Target, the C-terminal domain of glutathione S-transferase AN1595 from Emericella nidulans: SSLDFVQIIRWISFTNTDVVTRMASWVRPLIGYTPYSKEEVLKAQQQTTQAIGVFEDSLRDRKYLVGDRLTLADIMCVSLVSFGFAQIFDKEWREAFPYFSGWYMMVMHLPIMKAVVEEVPFVEEGLPNAPP
Starting binder, an antibody Fv, heavy chain then light chain: VH: QVQLQESGAEVMKPGASVKISCKATGYNLTDYWVEWMKQRPGGGLEYIGEILAKNGETYYNEKFKGKATFTADTSSNTAYMQLSSLTSEDSAVYYCAREKLVPDYWGQGTTLTVSS VL: DIELTQSPATLSVTPGDSVSLSCRASQSIDRSLHWYQQKSHEPPRLLIKYAKLPQSGIPSRFSGSGSGTDFTLSINSVETEDFGMYFCGQYVQIITTFGGGTKLEIK

Predicted structure:
């Protein structure tokens, strides 16, 4: 429906502008791509965590982001956040976000995703908040 | 698992210095900031400052600049705080804490009594 | 600097009661408010991070809410082990600040 289409676009846009940007600000100083500043990393951690909270709240009582079926929102958003699961969304962090993390693993293991993903990122111990 | 073990209680005279240790087990101290906090009897918690053992980077609450000095020894996985020119106002419990996203694991506290 | 004001200073309750503790920030800190429990002769323990995210191993009777300047810690059906001090803390700035605490005591 047109309401579903609007919701799909909102999720993709939110993820690309609010989540990806904040994850990048968290990770880049930790791998030496930008100068390290504890204050900037803390801010990025806070903003990322708040943005992922939006996913967690929505996915608490639903299986997919929009409606009751897989949509482009799930496919695009799961791909955009996979970088976080490779670097900073570690085991301890994921325990605070069970619905988001469960949704990620469910979508990444669907046949359509297996065609393009050899190994699903799911880091055990994330990057420490320290310069490289 | 993750533990921070602080050194034992201290009774000191005014004007002396004391060095409190905070030994980490279950994780590598090098990669995490260690925060130090003060708690006076019946009072709240007060941030003193923090150190990153990897490179020696520190932050101090301005109130404690000149009072507290942080060091760390990565080979023993231990952080240290030295308090100088002790007065009765320094009598308190001092905590160290690991900061992953926020201070999540705290030491058991070191009680310092400064008596004249 | 960001100041955190906790209220009430003391809550006297009977086990089984449900309670709410308040923490107010002097300026908006979005969701960057964390709750700690400190039992007698013990160090603080992290309960809730980022206003509403429980730390691993924390009983489900503890929950947090709020954003901006007003935050609440709720304890549903207080148990005898829950008595002690509760502090809020913020980590938006490098200089960390804490509230003055709420003492939860048996009536």
């Amino acid at each position: 429906s047109s309401l579903d289409f609007v919701q799909i676009i909102r999720w993709i846009s939110f993820t690309n502008t609010d989540v990806v940007t904040r994850m990048a600000s968290w990770v880049r100083p930790l791998i030496g791509y930008t100068p390290y500043s504890k204050e900037e990393v803390l801010k990025a951690q806070q903003q990322t965590t708040q943005a992922i909270g939006v996913f967690e709240d929505s996915l608490r009582d639903r299986k997919y982001l929009v409606g009751d079926r897989l949509t482009l929102a799930d496919i695009m958003c799961v791909s955009l956040v996979s970088f976080g699961f490779a670097q900073i969304f570690d085991k301890e962090w994921r325990e605070a976000f069970p619905y988001f993390s469960g949704w990620y693993m469910m979508v990444m293991h669907l046949p359509i995703m297996k065609a393009v993903v050899e190994e699903v990122p799911f880091v055990e111990e994330g990057l420490p908040n320290a310069p490289p | 698992q993750v533990q921070l073990q602080e050194s034992g209680a201290e009774v000191m005279k005014p004007g002396a210095s004391v060095k409190i240790s905070c030994k980490a087990t279950g994780y590598n101290l090098t990669d995490y900031w260690v925060e130090w906090m003060k708690q006076r009897p019946g009072g709240g918690l007060e941030y003193i400052g923090e150190i990153l053992a990897k490179n020696g980077e520190t932050y101090y609450n301005e109130k404690f600049k000149g009072k507290a000095t942080f060091t760390a020894d990565t080979s023993s996985n231990t952080a240290y705080m030295q308090l100088s020119s002790l007065t009765s106002e320094d009598s308190a419990v001092y905590y160290c804490a690991r900061e992953k996203l926020v201070p999540d694991y705290w030491g058991q506290g070191t009680t310092l009594t400064v008596s004249s | 600097d960001i100041e955190l004001t906790q209220s009430p200073a003391t809550l006297s309750v009977t086990p089984g009661d449900s309670v709410s503790l308040s923490c107010r920030a002097s300026q908006s800190i979005d969701r960057s408010l964390h709750w700690y429990q400190q039992k007698s002769h013990e160090p603080p323990r992290l309960l809730i991070k980022y206003a509403k995210l429980p730390q691993s191993g924390i009983p489900s009777r503890f929950s947090g809410s709020g954003s901006g300047t007003d935050f609440t810690l709720s304890i549903n059906s207080v148990e005898t082990e829950d008595f002690g001090m509760y502090f809020c803390g913020q980590y938006v700035q490098i200089i960390t600040t804490f509230g003055g605490g709420t003492k939860l005591e048996i009536k």

Residues are numbered sequentially along each chain as shown, not by an antibody scheme. The site on the target combines several helices with the loop that runs from E125 to P132. It offers a greasy patch around W26, V41 and L42, a lysine at K38, polar Q45, Q46, T49 and Q50, and many acids, among them D57, D90, E92, E95 and E125. In the starting model, heavy E50 and E99 pair with target K38, heavy K100 pairs with D90 and E92, and heavy L101 rests against W26 and Q45. Light Y50 lies on Q46 and T49, light K52 pairs with D57, and light L53 sits against F97. Everything here is computed: a structure prediction model supplies the poses, and its interface score, not a laboratory assay, decides how each mutant ranks. Each mutant is compared with the parent, the best design so far.

Q: Light L53 sits in CDR-L2. What does the edit L53T do, trading a greasy side chain for a smaller, polar one?

A: Predicted affinity is higher, and this mutant becomes the parent. L53 packs against target F97; T53 instead lies against E95 and A96. Around it, heavy K100 gains a salt bridge with E125, heavy L101 reaches W93 and light D30 hydrogen-bonds Q46, while light K52 loses its salt bridge with D57, and L101 and light Y50 lose their packing on Q45 and Q46. A likely reason is that a small polar group suits this partly acidic edge better than leucine does.

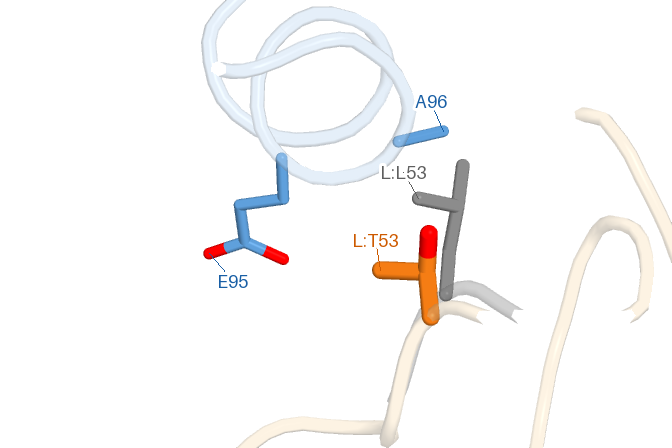
Light L53T, with the old side chain in gray, the new one in orange and target residues E95 and A96 in blue. The close-ups each come from a single predicted structure, whose polar contacts are dashed; the text counts only contacts that most of the models share.

Q: Heavy K100 is in CDR-H3. Does K100->R, which keeps the positive charge on a larger head group, change the ranking?

A: Hardly: the mutant ranks about level, and the parent stays. K100 forms salt bridges with target E92 and E125; R100 forms them with D90 and E92. One acid is exchanged for another, which probably explains the even result, since either side chain brings the same charge to an acidic area.

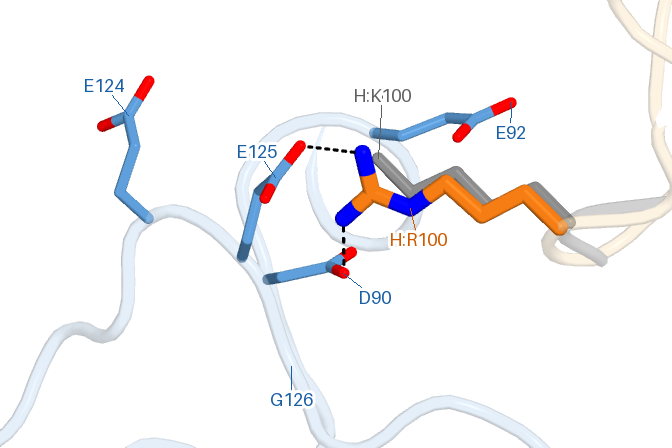
Heavy K100R beside target residues D90, E92, E124, E125 and G126.

Q: Now three edits arrive together: heavy L29->F in CDR-H1, light D30->G in CDR-L1 and light Q55->R in CDR-L2. What is their joint effect?

A: The mutant ranks better, so all three edits carry forward into a new parent. The contacts at these positions don't explain why. Heavy 29 has no lasting contact with the target before or after, and neither does light 55. Light D30 gives up a hydrogen bond to Q46 and packing on Q50, leaving G30 with only a slight touch on Q46. The gain belongs to the set, and no single edit can claim it.

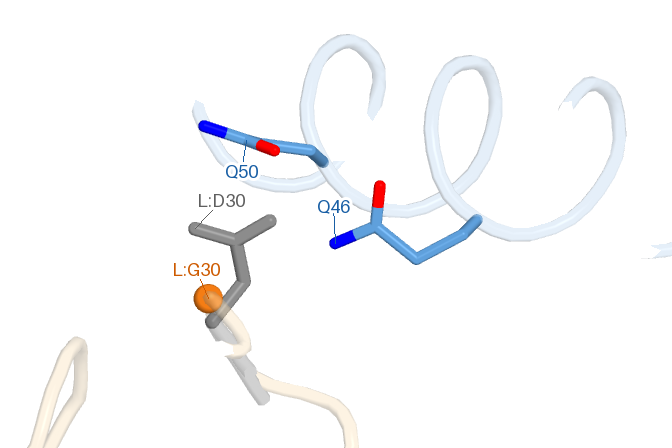
Light D30G, one of the three edits, beside target residues Q46 and Q50.

Q: Another triple: heavy D31->W in CDR-H1, heavy L101->T in CDR-H3 and light I29->P in CDR-L1. How does it compare?

A: Predicted affinity is lower, and the parent is kept. W31 stays against target P128, just as D31 does, and light 29 grazes Q46 either way. The clearest local change is at heavy 101, where leucine packs on W26 and W93 but threonine makes only faint contact with Q45 and E92. Heavy W33 also loses a hydrogen bond to Y36, although light R31 gains a salt bridge with D57 and packing on T49. Losing greasy bulk at 101 may contribute, but the three edits aren't separated.

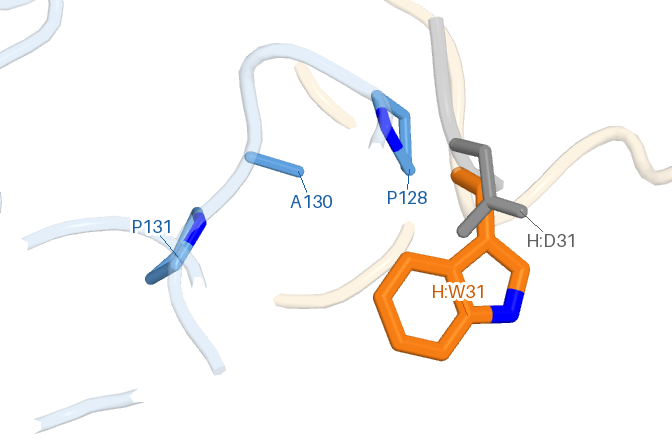
Heavy D31W, one of the three edits, beside target residues P128, A130 and P131.

Q: What if heavy 101 is made larger and aromatic instead, with the single edit L101->F?

A: This mutant ranks better and becomes the parent. L101 packs on target W26 and W93, whereas F101 spreads over W26, V41, L42, Q45 and N129. Heavy K100 also gains hydrogen bonds, one from its side chain to the backbone of L127 and one from its own backbone to N129, and light R31 pairs with D57. Some contacts go: heavy Y32 leaves P128, heavy L52 leaves P131, and W33 loses its hydrogen bond to Y36. The broader aromatic surface probably covers the greasy patch more fully.

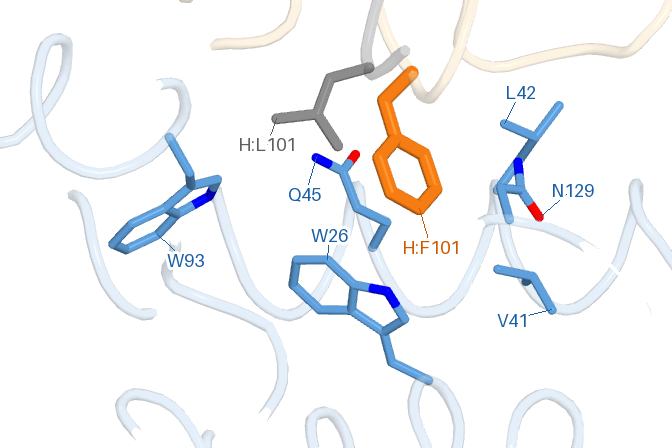
Heavy L101F beside target residues W26, V41, L42, Q45, W93 and N129.

Q: Light K52 is in CDR-L2. What happens with K52->G, which removes the whole side chain?

A: Very little: predicted affinity is about the same, and the parent stays. K52 forms a salt bridge with target D57, and G52 has no lasting contact at all. Light R31 still pairs with D57, which may be why the missing lysine costs so little.

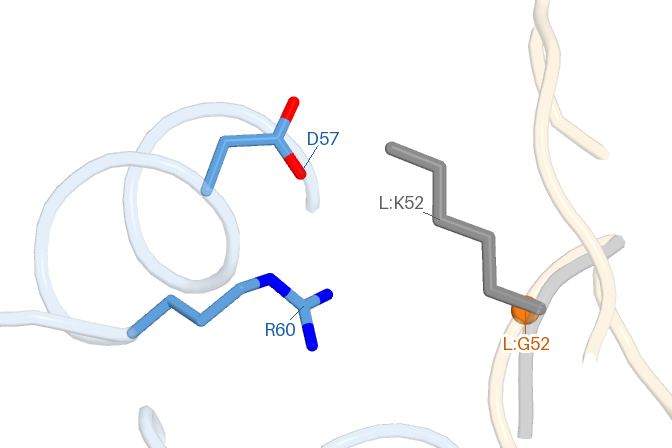
Light K52G beside target residues D57 and R60.

Q: Light Y50, also in CDR-L2, is given the edit Y50->F. The ring stays and the hydroxyl goes. Does that matter?

A: It does here: the mutant ranks worse, and the parent is kept. Y50 hydrogen-bonds target Q45 and packs on T49, A96 and F97. F50 keeps T49 and A96 but loses the hydrogen bond and the contact with F97. Two salt bridges also vanish, light R31 with D57 and light R55 with E92, while heavy W33 regains its hydrogen bond to Y36. The missing hydroxyl is a plausible cause, because phenylalanine cannot replace that polar contact.

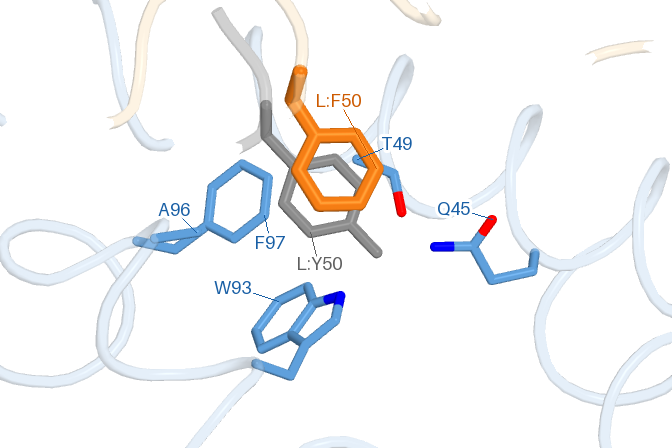
Light Y50F beside target residues Q45, T49, W93, A96 and F97.

Q: Return to heavy K100. Can K100->W, a large aromatic with no charge, stand in for lysine?

A: It ranks about even with the parent, which remains in place. K100 has a salt bridge with target D90, side-chain hydrogen bonds to the backbone of G126 and L127, and a backbone hydrogen bond to N129. W100 keeps the L127 bond and packs on W26, D90 and G126. Elsewhere, W33 bonds to Y36 and light I94 reaches L42, but heavy Y32 loses its hydrogen bond to E125. Aromatic packing seems to make up for the lost charge.

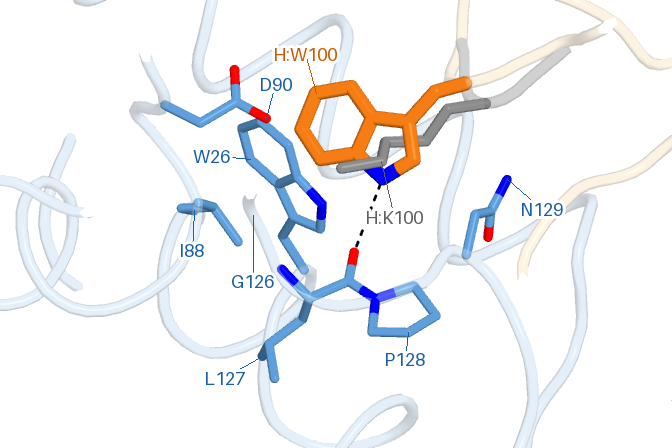
Heavy K100W beside target residues W26, I88, D90, G126, L127, P128 and N129.

Q: Light V92 lies in CDR-L3. Does the slightly longer side chain of V92->L help?

A: No real difference appears in predicted affinity, and the parent stands. Both valine and leucine pack on target Q46, and no other contact shifts. The extra carbon apparently finds nothing new to cover.

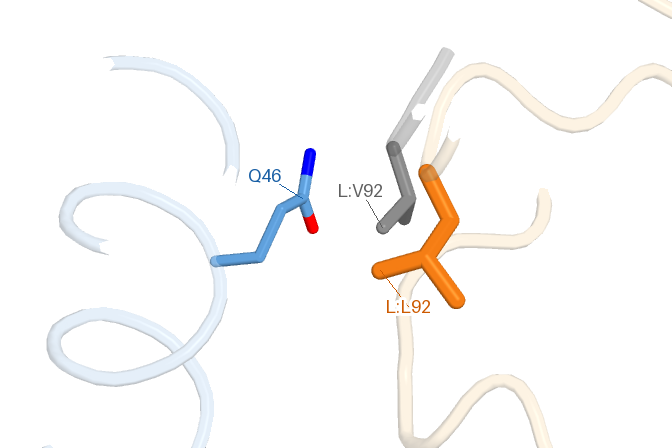
Light V92L beside target residue Q46.

Q: Heavy Y32 is in CDR-H1. What does Y32->R do by adding a positive charge?

A: The mutant ranks about the same, so the parent is unchanged. Y32 hydrogen-bonds target E125; R32 forms a salt bridge with it and also packs on P128. Heavy R98 gains a salt bridge with E92, but light K49 and light R55 both lose theirs with that same residue, and K100 loses its backbone bond to N129. The new charge pair is probably offset by these losses.

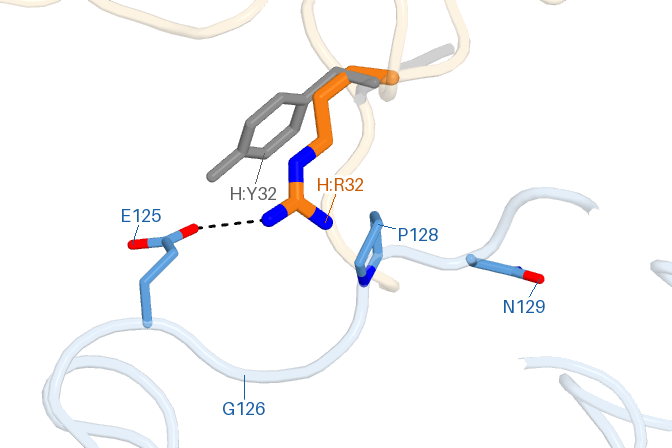
Heavy Y32R beside target residues E125, G126, P128 and N129.

Q: Heavy 101 is tested again, now with F101->I. Will a branched aliphatic side chain serve as well as the ring?

A: Predicted affinity is lower, and the parent keeps F101. The phenylalanine covers target W26, V41, L42, Q45 and N129, while I101 only brushes W93. Heavy K100 loses its bonds to L127 and N129, and Y32 loses E125; in return K100 pairs with E92, W33 bonds to Y36 and L52 packs on P131. Isoleucine is greasy but smaller, so it likely leaves the patch poorly covered.

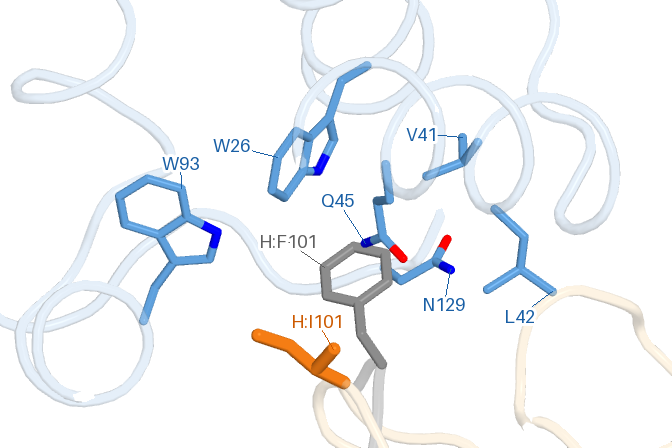
Heavy F101I beside target residues W26, V41, L42, Q45, W93 and N129.

Q: Light G30, in CDR-L1, came in with the earlier triple. What does G30->R add?

A: Nothing measurable in the ranking, which is about level, and the parent stays. G30 lightly touches target Q46 and Q50; R30 packs on Q50. The arginine gains surface but no charge partner, which may be why it brings no advantage.

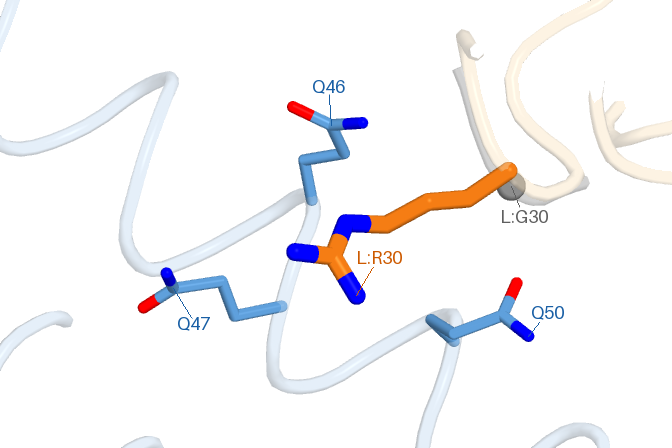
Light G30R beside target residues Q46, Q47 and Q50.

Q: Three edits again: heavy D31->W in CDR-H1, heavy E57->Q in CDR-H2 and light Y50->F in CDR-L2. Where does this mutant land?

A: Below the parent, which is therefore kept. W31 packs on target E125 as well as P128, and heavy 57 makes only a passing contact with Y36 before and after. F50 holds T49, A96 and F97 but lacks the hydrogen bond to Q45. Heavy F101 also slips off V41, and K100 trades its bonds to L127 and N129 for contact and a salt bridge with E92, which R98 also pairs with. The result agrees with Y50->F ranking worse alone, though the shares of the other two edits stay unknown.

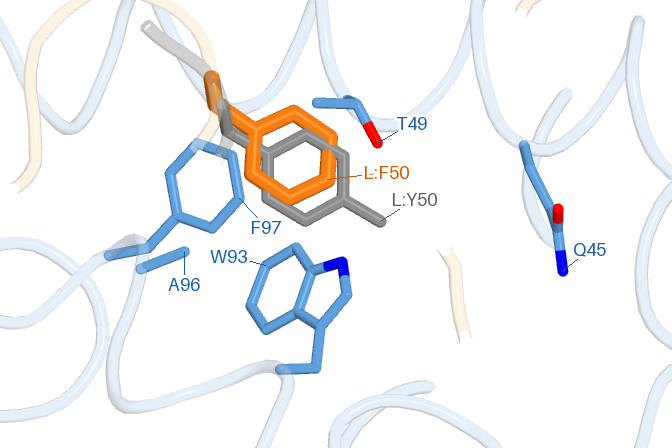
Light Y50F, one of the three edits, beside target residues Q45, T49, W93, A96 and F97.

Q: Light I29 is in CDR-L1. Does I29->V, a small trim, make itself felt?

A: Not noticeably: predicted affinity holds steady, and the parent stays. The backbone of I29 hydrogen-bonds target Q46, while V29 has only a light contact there. Both side chains are greasy and similar in size, and the loss of that one bond does not show in the ranking.

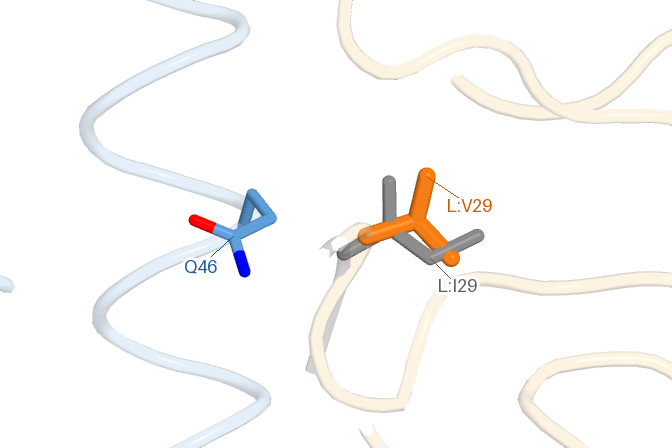
Light I29V beside target residue Q46.

The overall best is the heavy L101->F mutant, which also carries light L53->T, heavy L29->F, light D30->G and light Q55->R. It ranks far better than the starting design.
Best design, heavy chain then light chain: VH: QVQLQESGAEVMKPGASVKISCKATGYNFTDYWVEWMKQRPGGGLEYIGEILAKNGETYYNEKFKGKATFTADTSSNTAYMQLSSLTSEDSAVYYCAREKFVPDYWGQGTTLTVSS VL: DIELTQSPATLSVTPGDSVSLSCRASQSIGRSLHWYQQKSHEPPRLLIKYAKTPRSGIPSRFSGSGSGTDFTLSINSVETEDFGMYFCGQYVQIITTFGGGTKLEIK

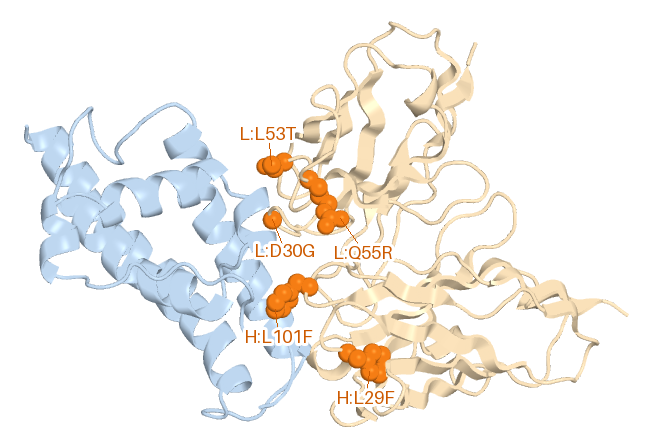
The whole complex, with the target in pale blue, the binder in pale orange and the side chains that differ from the start as orange spheres.

What does this target want from a binder? The predictions favor a large aromatic at heavy 101, over W26, V41 and L42: phenylalanine ranks above both leucine and isoleucine, and threonine appears only in a triple that ranks worse. At light 50 they favor tyrosine, whose hydroxyl comes with a hydrogen bond to Q45; removing it ranks worse alone and again in company. At light 53, small polar threonine is preferred to leucine.

Other positions are more forgiving. Heavy 100 accepts lysine, arginine or tryptophan, and heavy 32 accepts tyrosine or arginine, so positive charge near the target's acids is workable but not always needed. Light 52 can even be glycine while light R31 still covers D57. Light 92 and light 30 tolerate the swaps tried on the current parent, as does light 29 with valine.

Some questions stay open. Heavy L29->F, light D30->G and light Q55->R help as a group, and heavy D31->W has been seen only in mutants that rank worse for reasons not isolated. Heavy E50 and E99, both paired with target K38, are never varied; opposite charge makes them sensible to keep. What the predictions advise against is shrinking heavy 101 or stripping the hydroxyl from light 50.